Mutating a helical minibinder against an anti-sigma factor antagonist

The surface that this binder covered on its target, an anti-sigma factor antagonist from Pseudomonadota, was formed by helices and their adjoining loops. Leucines and valines made a hydrophobic patch, with serines, lysine and arginines around it. The binder, 87 residues long, laid two helices across this surface.

Target sequence: MNIDVDRRDEAIVATVQAPRLDAAQASAFRTALLDVVKDGPTARLVLDLQAVKMIDSSGLGVLVSVLKSMGGRGSIAIAGASAAVQGVFKLTRLDRVFPLHDSVAAALAA

Starting binder: MSSEEITERLEEMLERAFEKLIRLQRLLEKYRELSRKGRPPGPPDREVMRELRRLIREAQRKADRLIRKFLESIAREEEEEEEEEEQ

Modelled complex:
Amino acid sequence: MNIDVDRRDEAIVATVQAPRLDAAQASAFRTALLDVVKDGPTARLVLDLQAVKMIDSSGLGVLVSVLKSMGGRGSIAIAGASAAVQGVFKLTRLDRVFPLHDSVAAALAA
Amino acid sequence: MSSEEITERLEEMLERAFEKLIRLQRLLEKYRELSRKGRPPGPPDREVMRELRRLIREAQRKADRLIRKFLESIAREEEEEEEEEEQ
Repeated sequence: MNIDVDRRDEAIVATVQAPRLDAAQASAFRTALLDVVKDGPTARLVLDLQAVKMIDSSGLGVLVSVLKSMGGRGSIAIAGASAAVQGVFKLTRLDRVFPLHDSVAAALAA
Repeated sequence: MSSEEITERLEEMLERAFEKLIRLQRLLEKYRELSRKGRPPGPPDREVMRELRRLIREAQRKADRLIRKFLESIAREEEEEEEEEEQ
């Protein structure tokens, strides 16, 4: 899975370059995200989903499990998601766990 | 209920309950788009749409309860980590 990582003082910015986060991609997505957060398990992760066209329950499940692995101080915010992708977070109520922002800049300012 | 058990229940709910509802919601949105363009001859059955919305709200209420427990479990872990660091 192609994820571009930008490590900053205040957060890790991870940009997912895959068009779909579904069951077929779930194992690779999990492995890649766990590798991104392993050096800073209490770090703030900003996940840029601007290239992602679709996410399903398998992709959402990966986010839940990665957040759990980050410990009590970890957090994951979502940036740049399309209306369709945002709708999935809102439908499942996971926007209460993963705050949605219009851009990476907005997520970092929060 | 343990933090791991709460996480597992959220994943199970996402896999079984919400997967079907996500697909149905996308089909509903497609139908509304096609109706605006005049393609389908009529609207879907109002009773079917009402029942779908009821099932969605029911699943969302269960998700809210599990999410509250999940967030509470994470907050407890953070408090425990801070206490250990101060000692």

All structures and binding outcomes here were computational predictions, and none was measured. Each step introduced mutations into the template, meaning the best design up to that point.

The first step was L71→F/E81→Y, in the binder's second helix. L71 had grazed target R96 and V97, and E81 had hydrogen-bonded to the backbone of target G72. The variant was predicted to bind much worse. F71 lay against target R96 and Y81 against target R73, while contacts along the binder's first helix also changed. The two rings may have disturbed the binder's seating, though neither could be blamed alone.

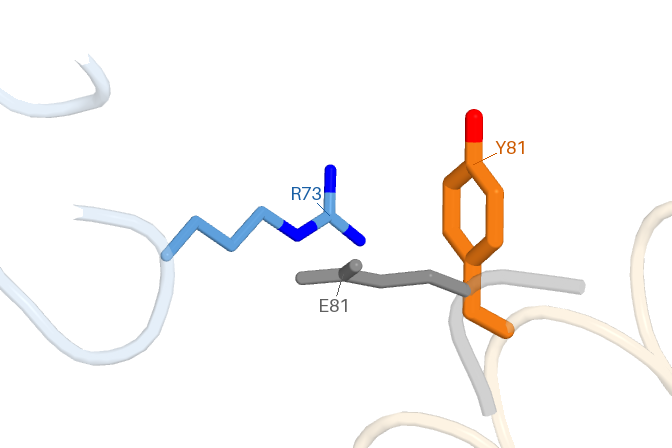
E81→Y beside target R73, with the old binder laid onto the new pose, the old side chain gray, the new one orange and the target residue blue. Dashes in these pictures mark polar contacts in a single prediction; the text goes by what most predictions agree on, which may be fewer bonds.

Next came T7→V/E77→S. T7, in the first helix, had brushed target V64 and K68, and E77 had formed a salt bridge with that lysine. The pair was predicted to be harmful. V7 settled against target V64, S65 and K68, but S77 made no lasting contact, so the added packing probably failed to repay the lost charge pair.

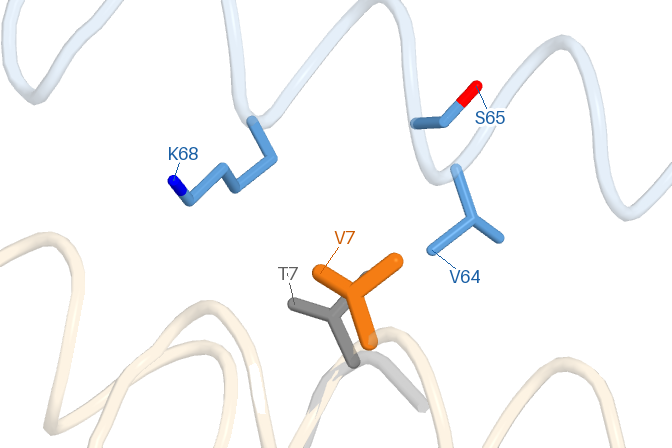
T7→V with target V64, S65 and K68.

E78→R reversed the charge of a second-helix residue that had rested against target loop residues G72 and R73. This design was predicted to bind better and became the template. R78 hydrogen-bonded to the backbone of target G72. Arginine can donate a hydrogen bond to a backbone carbonyl where glutamate cannot, which likely explained the gain.

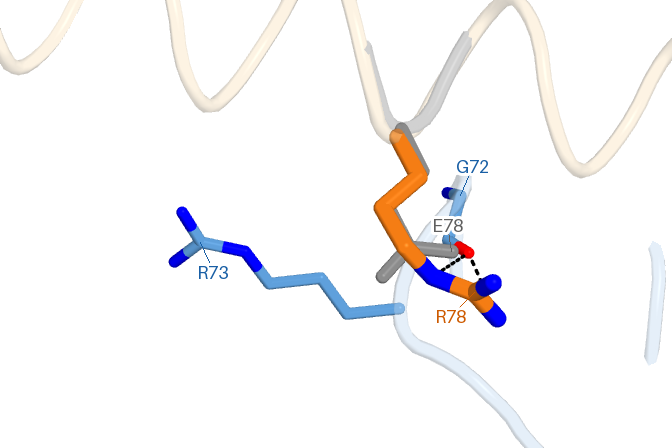
E78→R beside target G72 and R73.

E4→P/L14→F altered the first helix. E4 had scarcely reached target K68, whereas L14 had sat against target L60, T92 and L94. The mutations were predicted to be helpful, and both joined R78 in the template. P4 had no stable target contact, and F14 lay on target V64. Binder F18 now occupied the patch that L14 had held, and binder E11 gained a salt bridge to target R30. The larger ring may have reseated the helix, although proline, which suits a helix's first turn, could also have contributed.

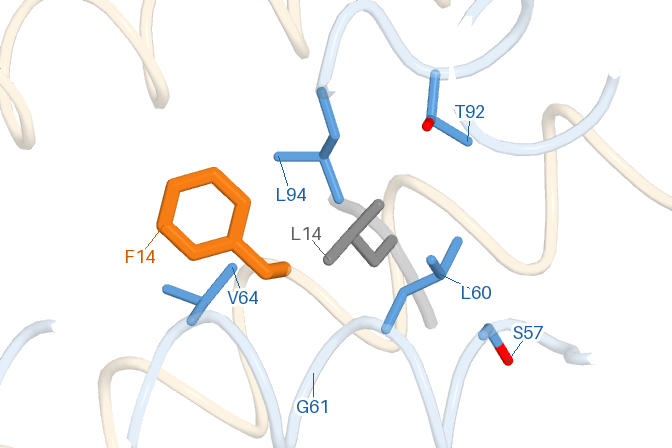
L14→F among target S57, L60, G61, V64, T92 and L94.

E11→D/F18→I followed. Besides pairing with target R30, E11 had touched target G61 and V62 and hydrogen-bonded to target S65; F18 had covered target S57, L60, T92 and L94. Predicted binding was much worse. I18 kept the same neighbours, but D11 paired with target K68 instead. Aspartate was perhaps too short for the original network, and isoleucine may have filled the patch less fully.

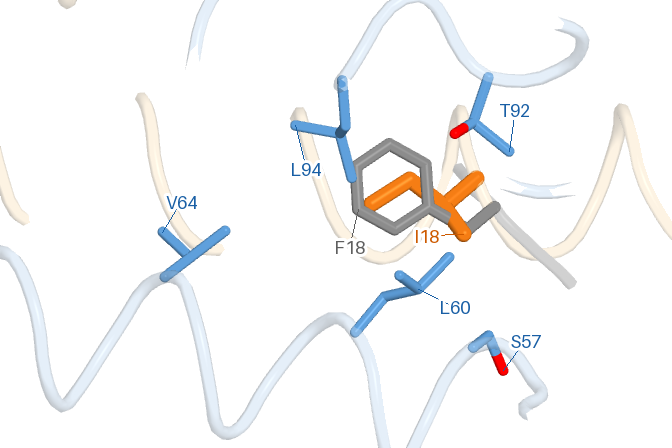
F18→I among target S57, L60, V64, T92 and L94.

E8→D shortened a first-helix side chain that had no persistent contact with the target. It was predicted to be harmless but brought no gain, so the template stayed. D8 also found no partner, presumably leaving the interface undisturbed.

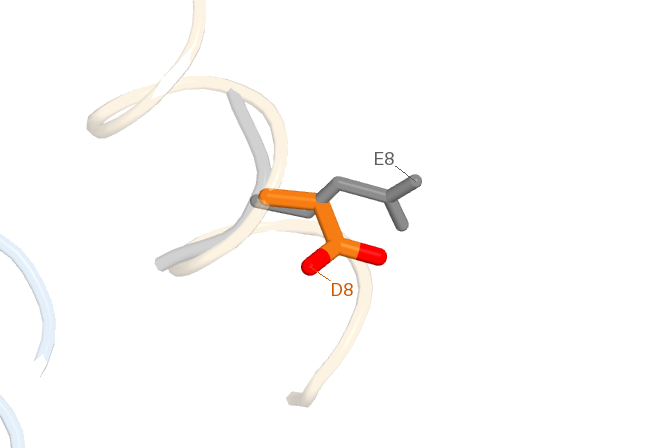
E8→D, with no target residue near enough to draw.

In M1→Y/I22→K, the terminal M1 had been clear of the target, while I22 had leaned on target D56 and S57. This combination was predicted to be very harmful. Y1 remained clear, and K22 hydrogen-bonded to the backbone of target I55. Lysine was the likelier cause, since a charge near a hydrophobic patch can lose more in hydration than a hydrogen bond returns.

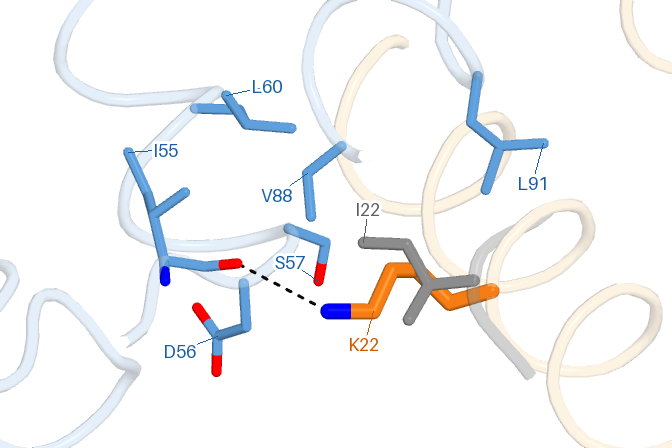
I22→K near target I55, D56, S57, L60, V88 and L91.

A63→N/I74→V changed the second helix, where A63 had only skimmed target T92 and I74 had met target K68 and G72. The variant was predicted to bind about as well as the template and was not kept. N63 hydrogen-bonded to the backbone of target T92, while the smaller V74 retained only target G72. Gains and losses may have cancelled.

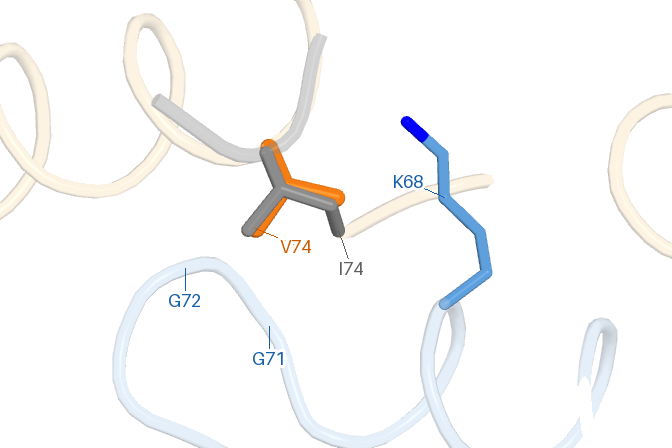
I74→V beside target K68, G71 and G72.

Q25→N trimmed a first-helix amide that had rested on target L91. Predicted binding hardly moved. N25 still reached the leucine, suggesting that glutamine's extra length was unnecessary.

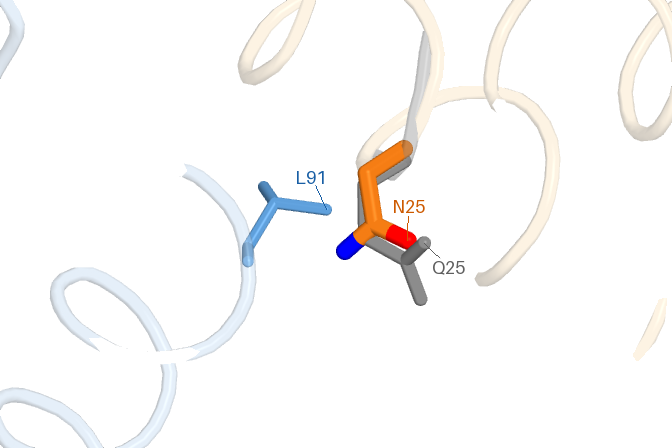
Q25→N next to target L91.

The next step combined L10→E/E15→R. L10 had lain against target V64 and K68; E15 had contacted target S57 and S58, hydrogen-bonding to the latter. Together they were predicted to be harmless, without improving on the template. E10 lost steady contact, and R15 stayed against both serines without the hydrogen bond. Either those interactions mattered little or the mutations offset each other.

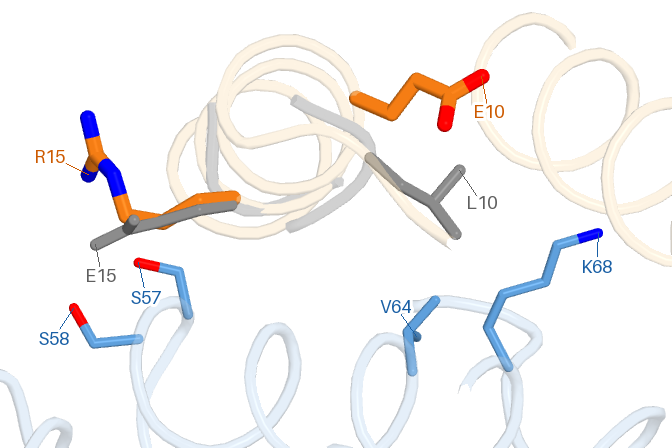
L10→E/E15→R with target S57, S58, V64 and K68.

T7→W/F70→I involved both helices. T7 had been touching target K68, and F70 had spanned target V64, L67 and K68. The design was predicted to bind far worse. W7 lay on target V64 and K68, binder L10 lost both of those contacts, and I70 only grazed the valine. Removing the phenyl ring probably left the target helix poorly covered, though crowding by tryptophan was also possible.

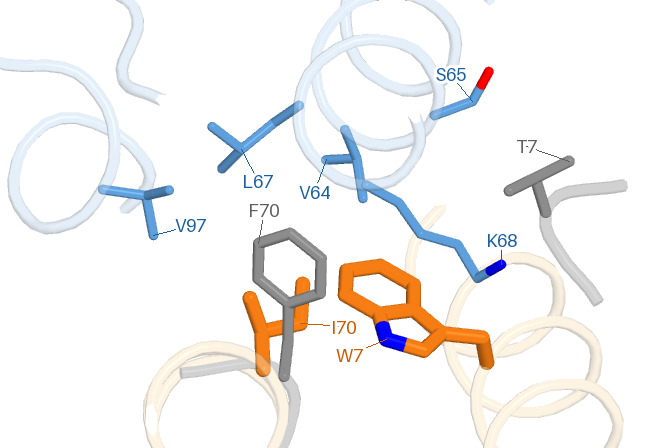
T7→W/F70→I with target V64, S65, L67, K68 and V97.

Q25→W put a large ring in place of the glutamine on target L91. The mutation was predicted to be neutral. W25 touched the same leucine and nothing more, so its extra surface apparently went unused.

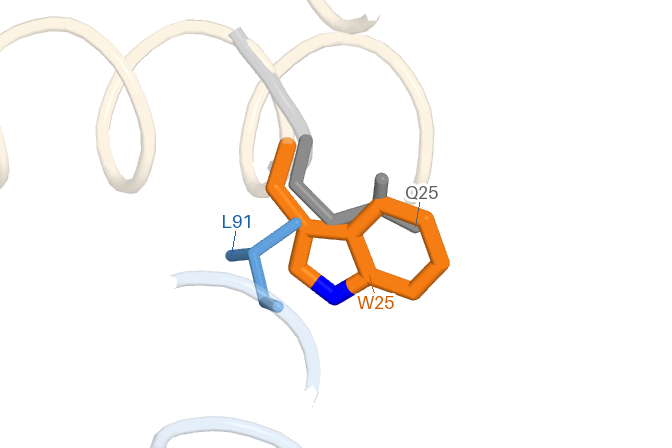
Q25→W next to target L91.

In F18→Y/E85→L, F18 had occupied the patch of target S57, L60, T92 and L94, and E85, near the binder's end, had formed a salt bridge with target R73. The result was predicted to bind worse. Y18 kept its neighbours and added a hydrogen bond to the backbone of target T92, while L85 merely rested on the arginine. Burying a hydroxyl, losing the charge pair, or both could have been responsible.

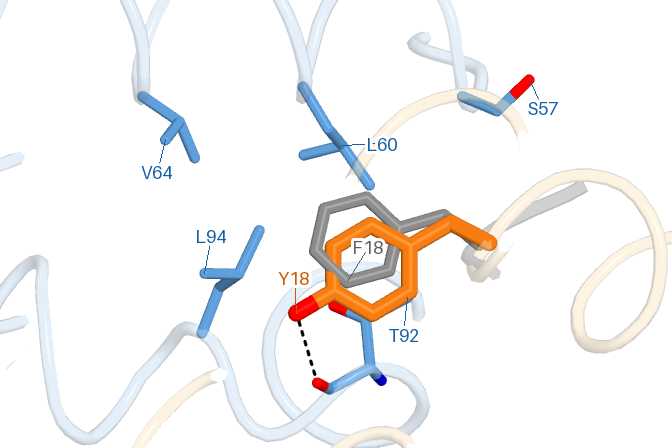
F18→Y among target S57, L60, V64, T92 and L94.

E19→L removed a first-helix charge that, in this template, had only brushed target S57. It was predicted to make little difference. L19 was similarly peripheral, probably too exposed to benefit from being hydrophobic.

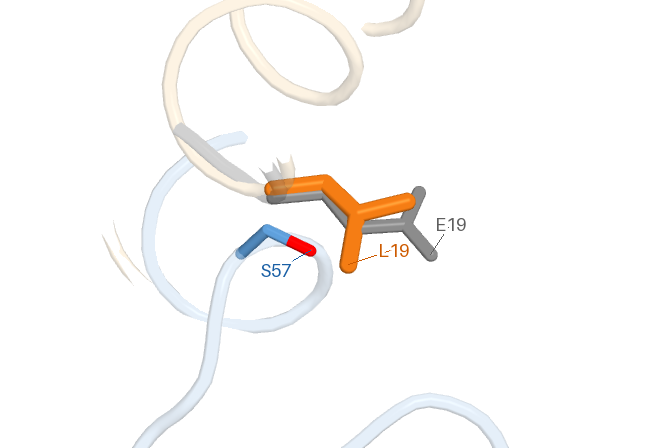
E19→L near target S57.

Q25→E/F70→S replaced the glutamine on target L91 and the ring across target V64, L67 and K68. These mutations were predicted to be very harmful. E25 kept its contact, but S70 scarcely reached the lysine, and binder D64 lost its salt bridge to target R93. Given the earlier tolerance at binder position 25, the missing ring was the likelier cause.

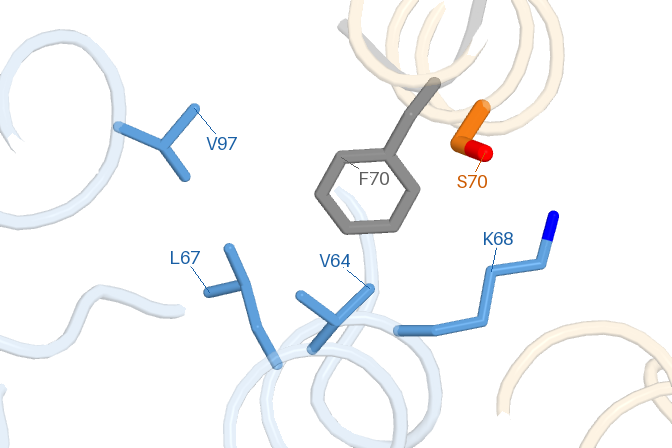
F70→S with target V64, L67, K68 and V97.

D64→Q neutralized a second-helix residue that had formed salt bridges with target R93 and R96. The variant was predicted to bind much as the template did. Q64 still lay against target R93, with neither bridge. Exposed charge pairs compete with water, which may explain why these were dispensable.

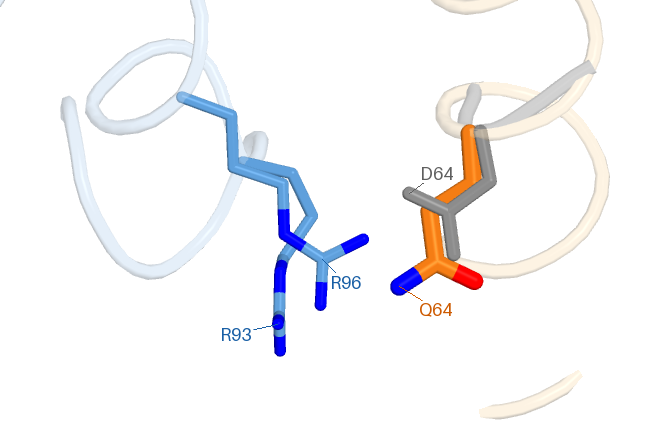
D64→Q beside target R93 and R96.

R26→K exchanged basic residues in the first helix, where R26 had made glancing contact with target M54. Predicted binding was essentially unchanged. K26 had no steady partner, and there had presumably been little to lose.

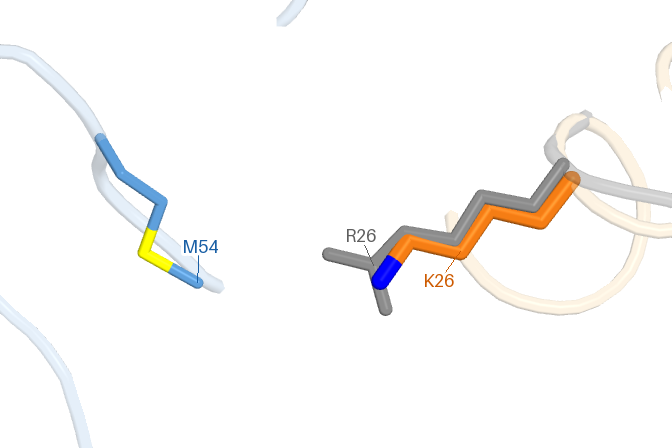
R26→K near target M54.

E11→Q/Q25→L altered the glutamate that had engaged target R30, G61, V62 and S65, along with the glutamine on target L91. The pair was predicted to be harmful. L25 stayed on the leucine, and Q11 kept its neighbours but made a hydrogen bond to target R30 in place of the salt bridge. Losing that charge was the most plausible cost, although it was not tested alone.

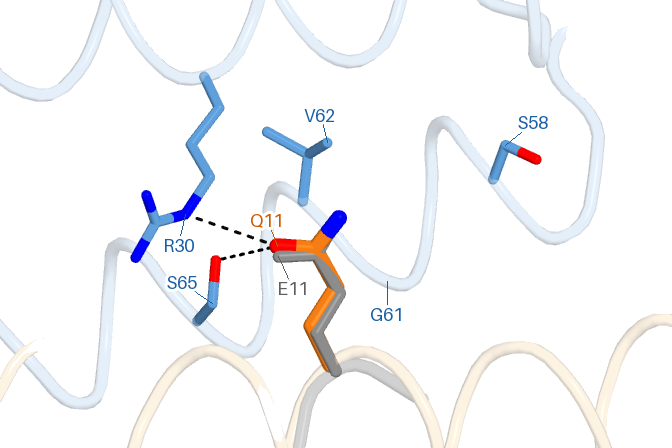
E11→Q with target R30, S58, G61, V62 and S65.

E19→A cut back the glutamate that had skimmed target S57. It was predicted to be harmless, with no gain. A19 also made only marginal contact, suggesting, as leucine had, that this side chain contributed little.

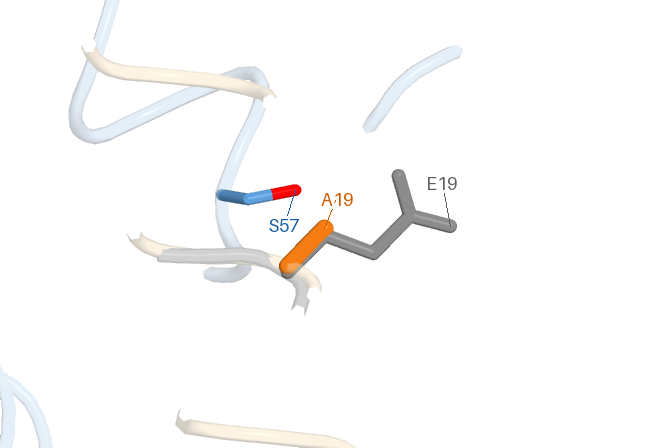
E19→A near target S57.

The best design overall carried E4→P/L14→F/E78→R. It was predicted to bind much better than the starting binder, and its interface was modelled with confidence.

Final binder: MSSPEITERLEEMFERAFEKLIRLQRLLEKYRELSRKGRPPGPPDREVMRELRRLIREAQRKADRLIRKFLESIAREREEEEEEEEQ

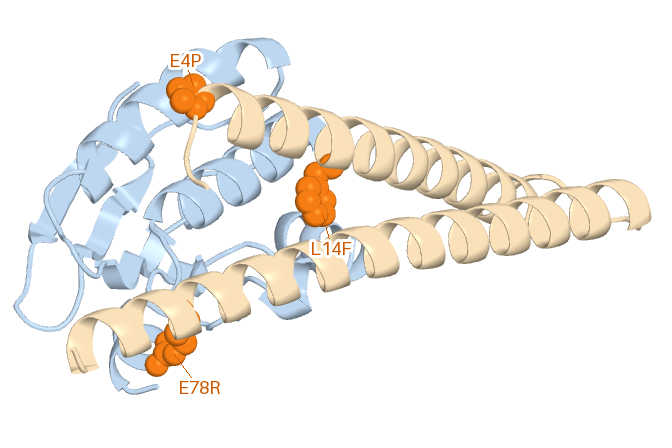
The final complex, with the target pale blue, the binder pale orange and the side chains of E4→P/L14→F/E78→R as orange spheres.

Taken together, the predictions favored a binder with a broad hydrophobic centre: F14 and F70 over target V64, and F18 against target L60, T92 and L94, with the nonpolar binder I22 alongside. Around that centre they favored polar residues with suitable reach and charge, namely binder E11 at target R30 and S65, binder R78 at target G72, and probably binder E77 at target K68. Only R78 was isolated as an improvement. F14 arrived with P4, and the other preferences were inferred from paired mutations.

The predictions disfavored designs that shrank F70, swapped F18 for isoleucine or tyrosine, put lysine at binder position 22, or shortened or neutralized E11. Rings placed together at binder positions 71 and 81 also fared poorly. By contrast, binder positions 8, 19, 25, 26 and 64 tolerated every single mutation tried, making them the likeliest places to vary while preserving the aromatic centre and its polar anchors.